Single swaps in a minibinder against a Pseudechis australis lectin

The target was the galactose-binding isoform of a C-type lectin from Pseudechis australis.

Target sequence: CCCPQDWLPRNGFCYKVFNDLKTWDDAEMYCRKFKPGCHLASLHSNADAVEFSEYITDYLTGQGHVWIGLRDTKKKYIWEWTDRSRTDFLPWRKDQPDHFNNEEFCVEIVNFTGYLQWNDDSCTALRPFLCQCKY

Starting minibinder: DPKKFLRVEVDIGDDNNIYINIYNDKYKFLAFKEESKYDKDKEKKITMEVDYKGETKTVIITFKDGKAIVSADGKTTEAKKMKYSFVAEVPVN

Predicted structure:
Amino acid sequence: CCCPQDWLPRNGFCYKVFNDLKTWDDAEMYCRKFKPGCHLASLHSNADAVEFSEYITDYLTGQGHVWIGLRDTKKKYIWEWTDRSRTDFLPWRKDQPDHFNNEEFCVEIVNFTGYLQWNDDSCTALRPFLCQCKY
Amino acid sequence: DPKKFLRVEVDIGDDNNIYINIYNDKYKFLAFKEESKYDKDKEKKITMEVDYKGETKTVIITFKDGKAIVSADGKTTEAKKMKYSFVAEVPVN
């Protein structure tokens, strides 16, 4: 029916950005604790990117890069969402993804792109994060 | 005390603007500042104040010779240089 208080409703899902820093795995686990079907967020269009850019800009109190639910689990540049949705939109920042030092397999939205473009980063980096839930 | 620190993250954007985030030792957000025009060949000092456990702490970030030095409570730490950023955990009292 309704999103929890302070969550953004969009496309049948509820989203919230969290300013606390977590590794990618810890962030995904945190999102999952809310209920079955919660994950780090997936994004599927430029319209999603723009709306989440505006949301993050308005509600994130710091300016860190933001974890989303995209990961290269097999280390072969095959990017998969944790919610198992189709990987159909990849607005990479210039020269990304690059698997820097063969250690960057998780994906973040980049703050200095206006939260519009993505970078692969070490999954152990500490970042704020965006959760999605179906309520 | 290695359990008492401020985490300072400095991002240098494509526009050469400097984006500074400060977190406490529980990785909770404390402060943000944006400054223009990072230049690795020029000294630049940025001062920020944060509330740490009810006390105001002054954090100074000094950019010099391609390095960033972070100080608080009379203690200093050279930030670790990353791909597009500097990161430090500076001890506090």

The structures and binding outcomes described here were all predicted by computation, and none was measured.

The first step, D14Q, lowered predicted affinity relative to the starting design, which served as the reference until a swap improved on it. In a binder loop, Asp14 had formed a salt bridge with target Arg93 and rested against target Phe112. Glutamine lacks the charge for that bridge, a plausible cause of the loss, although the variant could not be placed reliably on the target.

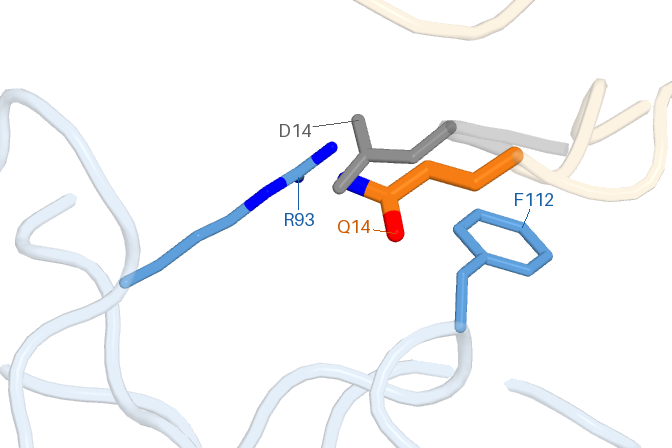
D14Q beside target Arg93 and Phe112, with the old side chain in gray, the new one in orange and target residues in blue. These views use one predicted model apiece and draw its polar contacts as dashes; the discussion ignores those that don't recur across predictions.

Predicted affinity also fell with N21M, on the binder's second strand. Asn21 had packed against target Gly62 and Gln63 and hydrogen-bonded to the Gln63 backbone. The longer, nonpolar methionine could not be expected to keep that bond, but its own contacts remained uncertain.

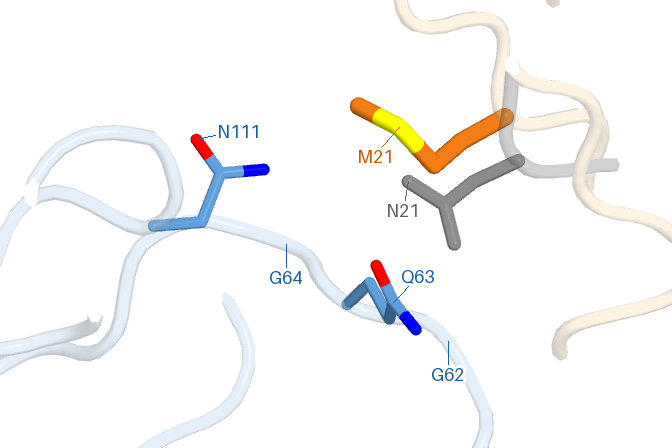
N21M with target Gly62, Gln63, Gly64 and Asn111.

On the third strand, F32Q left predicted affinity about level and was not kept. Phe32 had lain against target Gln63, whereas glutamine touched both Gly62 and Gln63 and made hydrogen bonds to Gln63 and the Thr61 backbone. Losses elsewhere, including the bond from binder Asp11 to target Asn111, may have offset these additions.

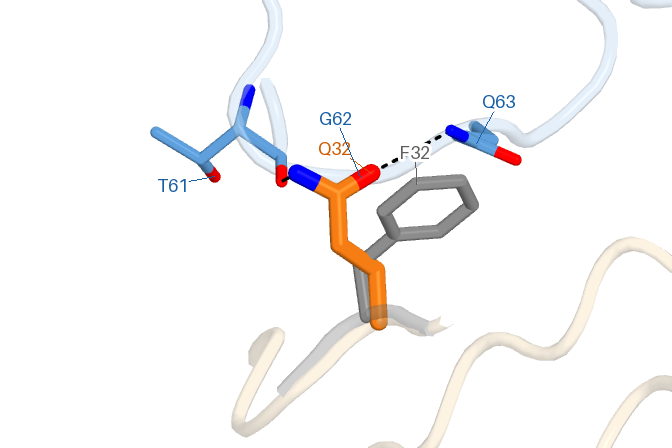
F32Q with target Thr61, Gly62 and Gln63.

The next step, N21S, reduced predicted affinity and gave no dependable pose. Serine is polar but may be too short to reach the backbone of target Gln63. Taken with the methionine result, this suggested that both the length and the amide of asparagine suited the site.

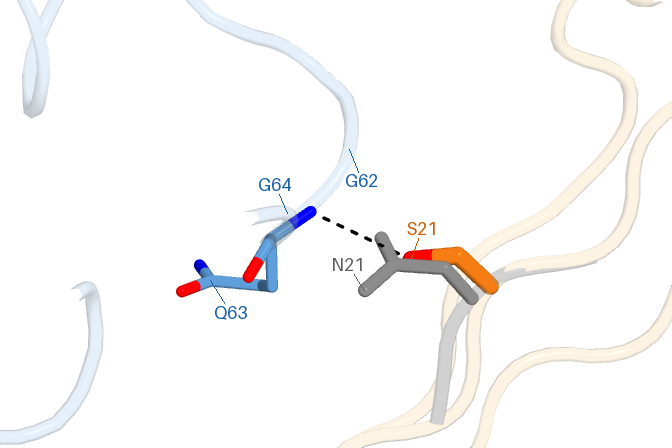
N21S beside target Gly62, Gln63 and Gly64.

With the loop swap F29Q, predicted affinity fell. The Phe29 ring had covered target Asn19, Thr61 and Gly62, and a flexible polar chain was probably a poor substitute for that flat surface. The new binding arrangement was uncertain.

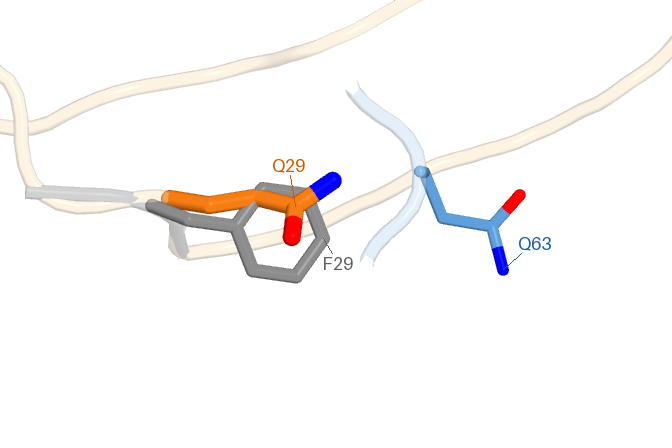
F29Q near target Gln63, with the old binder laid onto the new pose.

I12Y, on the first strand, made little difference to predicted affinity, so the reference stood. Both isoleucine and tyrosine only grazed target Phe112, which may explain the tolerance. Elsewhere, binder Arg7, Tyr19 and Lys83 gained packing while Asn21 lost it.

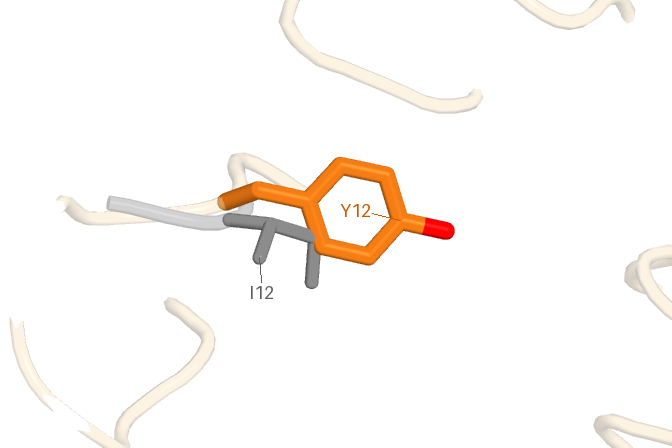
I12Y, with no target residue near enough to be drawn.

Predicted affinity held steady with F32V, which was also set aside. Valine kept the contact with target Gln63, while binder Asp11 switched its hydrogen bond from target Asn111 to His65. Since phenylalanine, glutamine and valine fared alike, position 32 appeared undemanding.

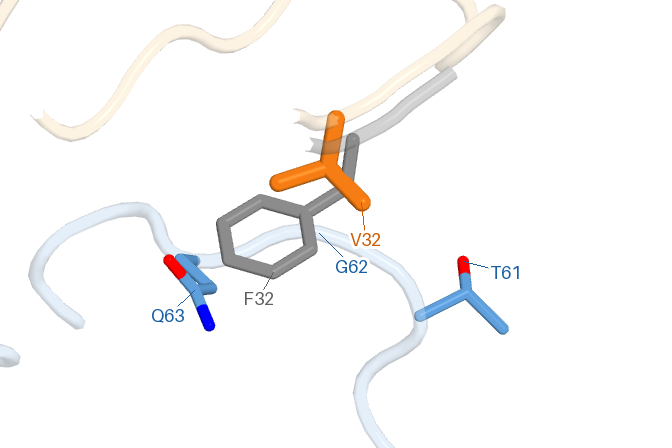
F32V alongside target Thr61, Gly62 and Gln63.

D14E left predicted affinity roughly unchanged and was not adopted. Glutamate retains the negative charge that had paired with target Arg93, and its contrast with glutamine pointed to charge as the useful property. The pose was too uncertain, however, to show that the bridge survived.

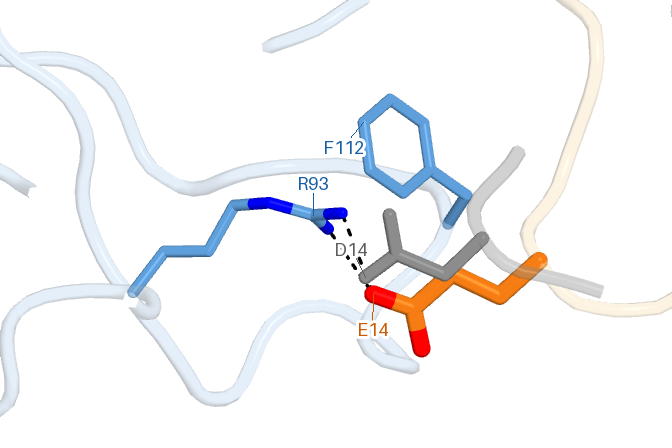
D14E with target Arg93 and Phe112.

A fall in predicted affinity followed K28V. Lys28, in a binder loop, had packed against target Asp20 and formed a salt bridge with it. Valine has neither the reach nor the charge, a likely explanation, though no reliable complex emerged to confirm it.

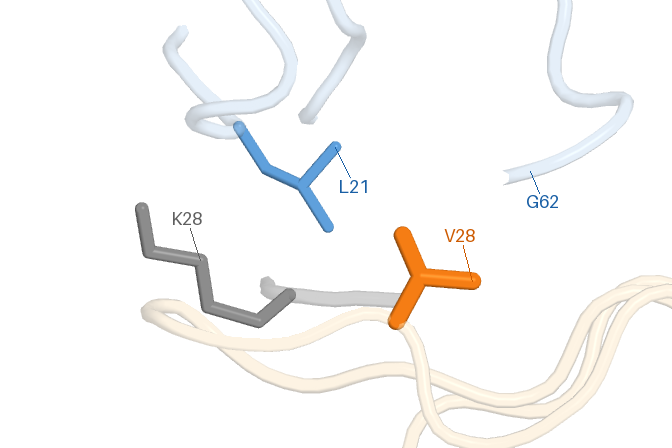
K28V near target Leu21 and Gly62, with the old binder superimposed on the new pose.

At the neighboring position, Y27L gave much the same predicted affinity as the reference and did not replace it. Like tyrosine, leucine packed against target Leu21 and Leu126 and shared a backbone-to-backbone hydrogen bond with Leu21. This hydrophobic patch apparently did not require an aromatic partner.

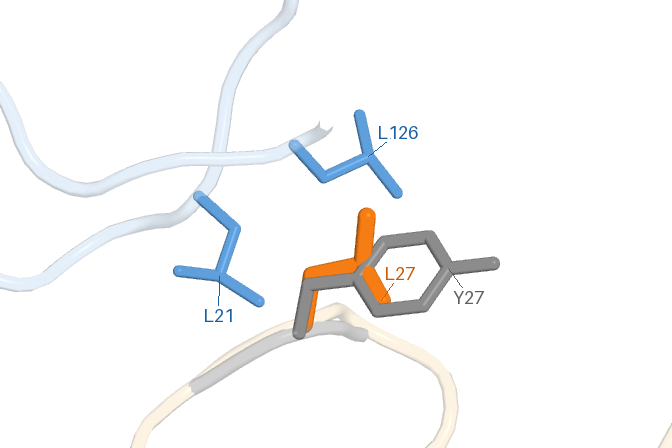
Y27L with target Leu21 and Leu126.

E9Y, on the first strand, brought predicted affinity down. The swap removed the carboxylate through which Glu9 had formed a salt bridge with target Arg127. Without a trustworthy pose, the cost of losing charge could not be separated from that of adding bulk.

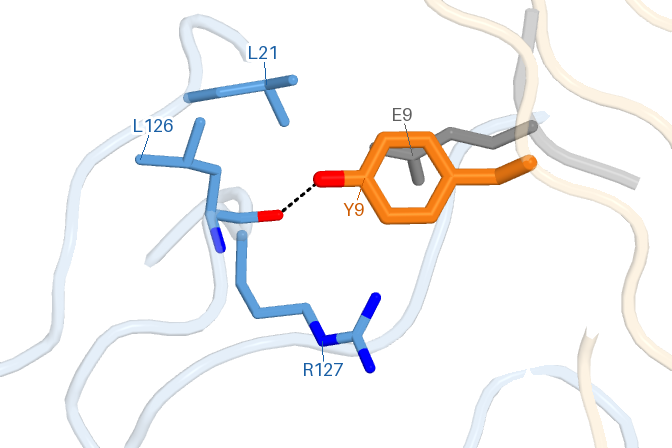
E9Y near target Leu21, Leu126 and Arg127.

Predicted affinity rose with G13S, and this design became the reference. Gly13, on the first strand, had scarcely reached target Phe112, whereas serine packed against it. Binder Arg7, Asp11 and Lys83 also gained packing with target Leu126, His65 and Phe100, respectively, while binder Asp14, Asn21 and Phe29 lost some. Several of these shifts had accompanied neutral swaps too, making the direct Phe112 contact a likelier source of the gain.

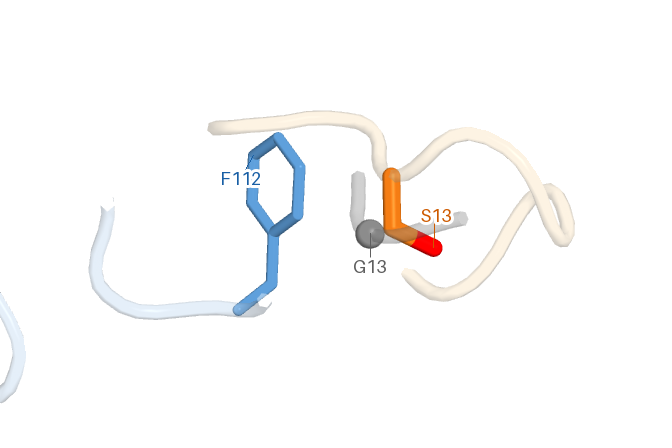
G13S beside target Phe112.

Added to that design, Y19W raised predicted affinity again and was carried forward. On the second strand, Tyr19 had contacted target Phe112. Tryptophan kept that contact and extended to Gln63 and Asn111, so its larger ring system probably helped by spanning two target loops.

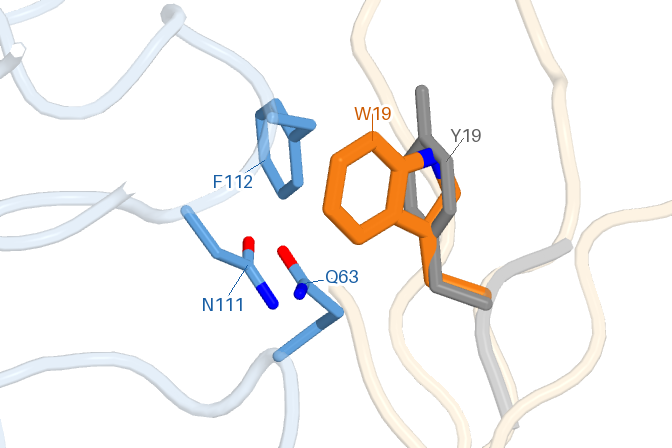
Y19W with target Gln63, Asn111 and Phe112.

Against this new reference, E9V lowered predicted affinity. The salt bridge to target Arg127 disappeared, and valine found no consistent partner. The bridge from binder Lys28 to target Asp20 and the bond from binder Asp11 to target His65 were also lost, and new contacts by binder Tyr84 evidently did not compensate. Both replacements of Glu9 thus argued for a negative charge there.

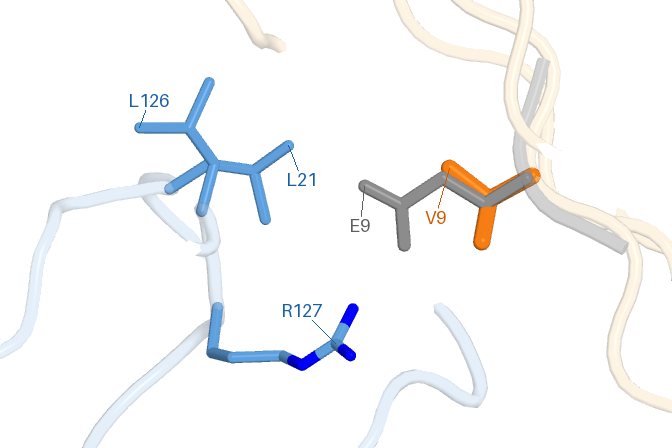
E9V near target Leu21, Leu126 and Arg127.

W19Q caused predicted affinity to fall, so tryptophan stayed. Glutamine made a hydrogen bond to target Asn111 but gave up the packing across Gln63, Asn111 and Phe112, and binder Asp11 lost its contacts with target His65 and Phe112. Broad aromatic coverage seemed worth more here than the polar bond.

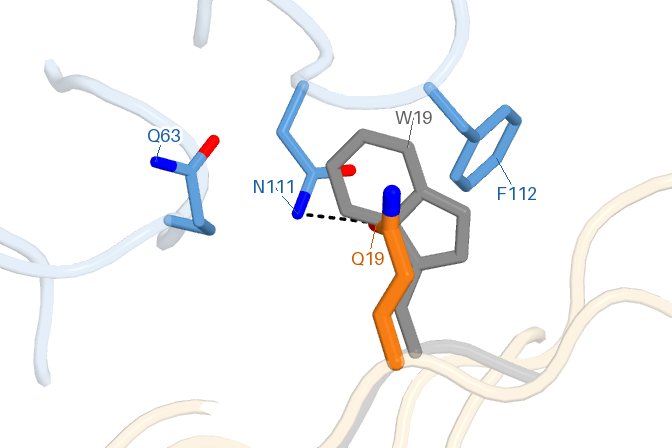
W19Q alongside target Gln63, Asn111 and Phe112.

The loop swap Y84N increased predicted affinity and joined G13S and Y19W in the reference. Tyr84 had leaned on target Arg93, whereas asparagine hardly met it. The contacts did not explain this gain.

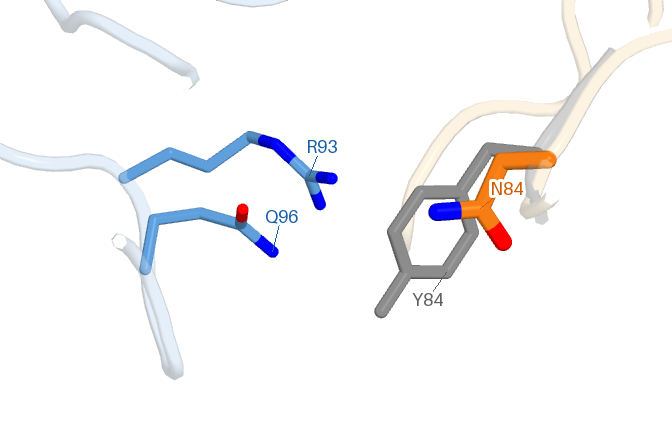
Y84N with target Arg93 and Gln96.

Predicted affinity fell sharply with F29P, which was discarded. In the reference, Phe29 lay against target Thr61 and Gly62, but the variant had no credible pose. Proline removes the aromatic ring, as glutamine had, and also restricts the backbone, so it may have distorted the binder loop carrying Tyr27 and Lys28.

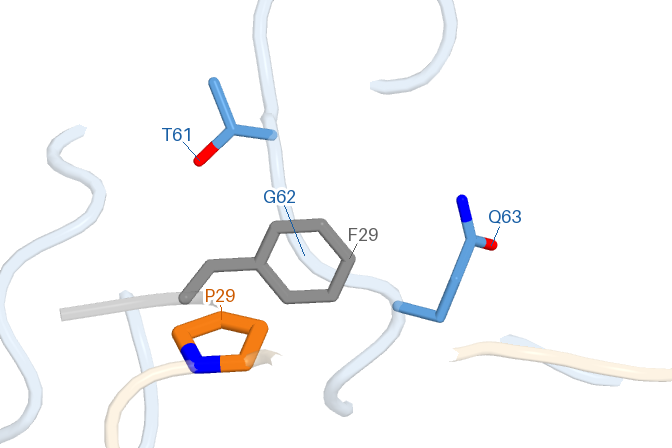
F29P near target Thr61, Gly62 and Gln63.

The best design overall carried G13S/Y19W/Y84N. Its predicted affinity was far above that of the start, and its interface was modelled with moderate confidence.

Final sequence: DPKKFLRVEVDISDDNNIWINIYNDKYKFLAFKEESKYDKDKEKKITMEVDYKGETKTVIITFKDGKAIVSADGKTTEAKKMKNSFVAEVPVN

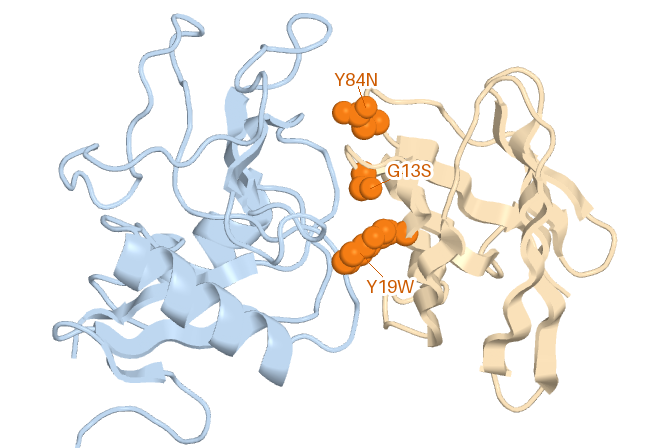
The final complex, with the target in pale blue, the binder in pale orange and the G13S/Y19W/Y84N side chains as orange spheres.

Overall, the predictions favored a binder that covered the target loops around Gln63 and Phe112. Tryptophan at binder position 19 spanned both, serine at 13 added contact with Phe112, phenylalanine at 29 covered Thr61 and Gly62, and asparagine at 21 bonded to the Gln63 backbone. They also favored complementary charges, with acidic residues at binder positions 9 and 14 facing target Arg127 and Arg93, and lysine at 28 facing target Asp20. Either tyrosine or leucine served at position 27, position 32 accepted varied chemistry, and asparagine was preferred to tyrosine at 84 for no evident reason.

Other parts of the final interface were never varied, so their requirements remained open. Binder Asp11 hydrogen-bonded to target His65 and Asn111, binder Lys83 formed salt bridges with target Asp98 and Glu104, and binder Arg7 and Tyr23 lay against target Leu126 and Leu21, respectively. The changes to avoid, according to the predictions, were removing the charge at binder positions 9, 14 or 28, replacing Asn21 with methionine or serine, trading the rings at 19 or 29 for glutamine and, above all, placing proline at 29.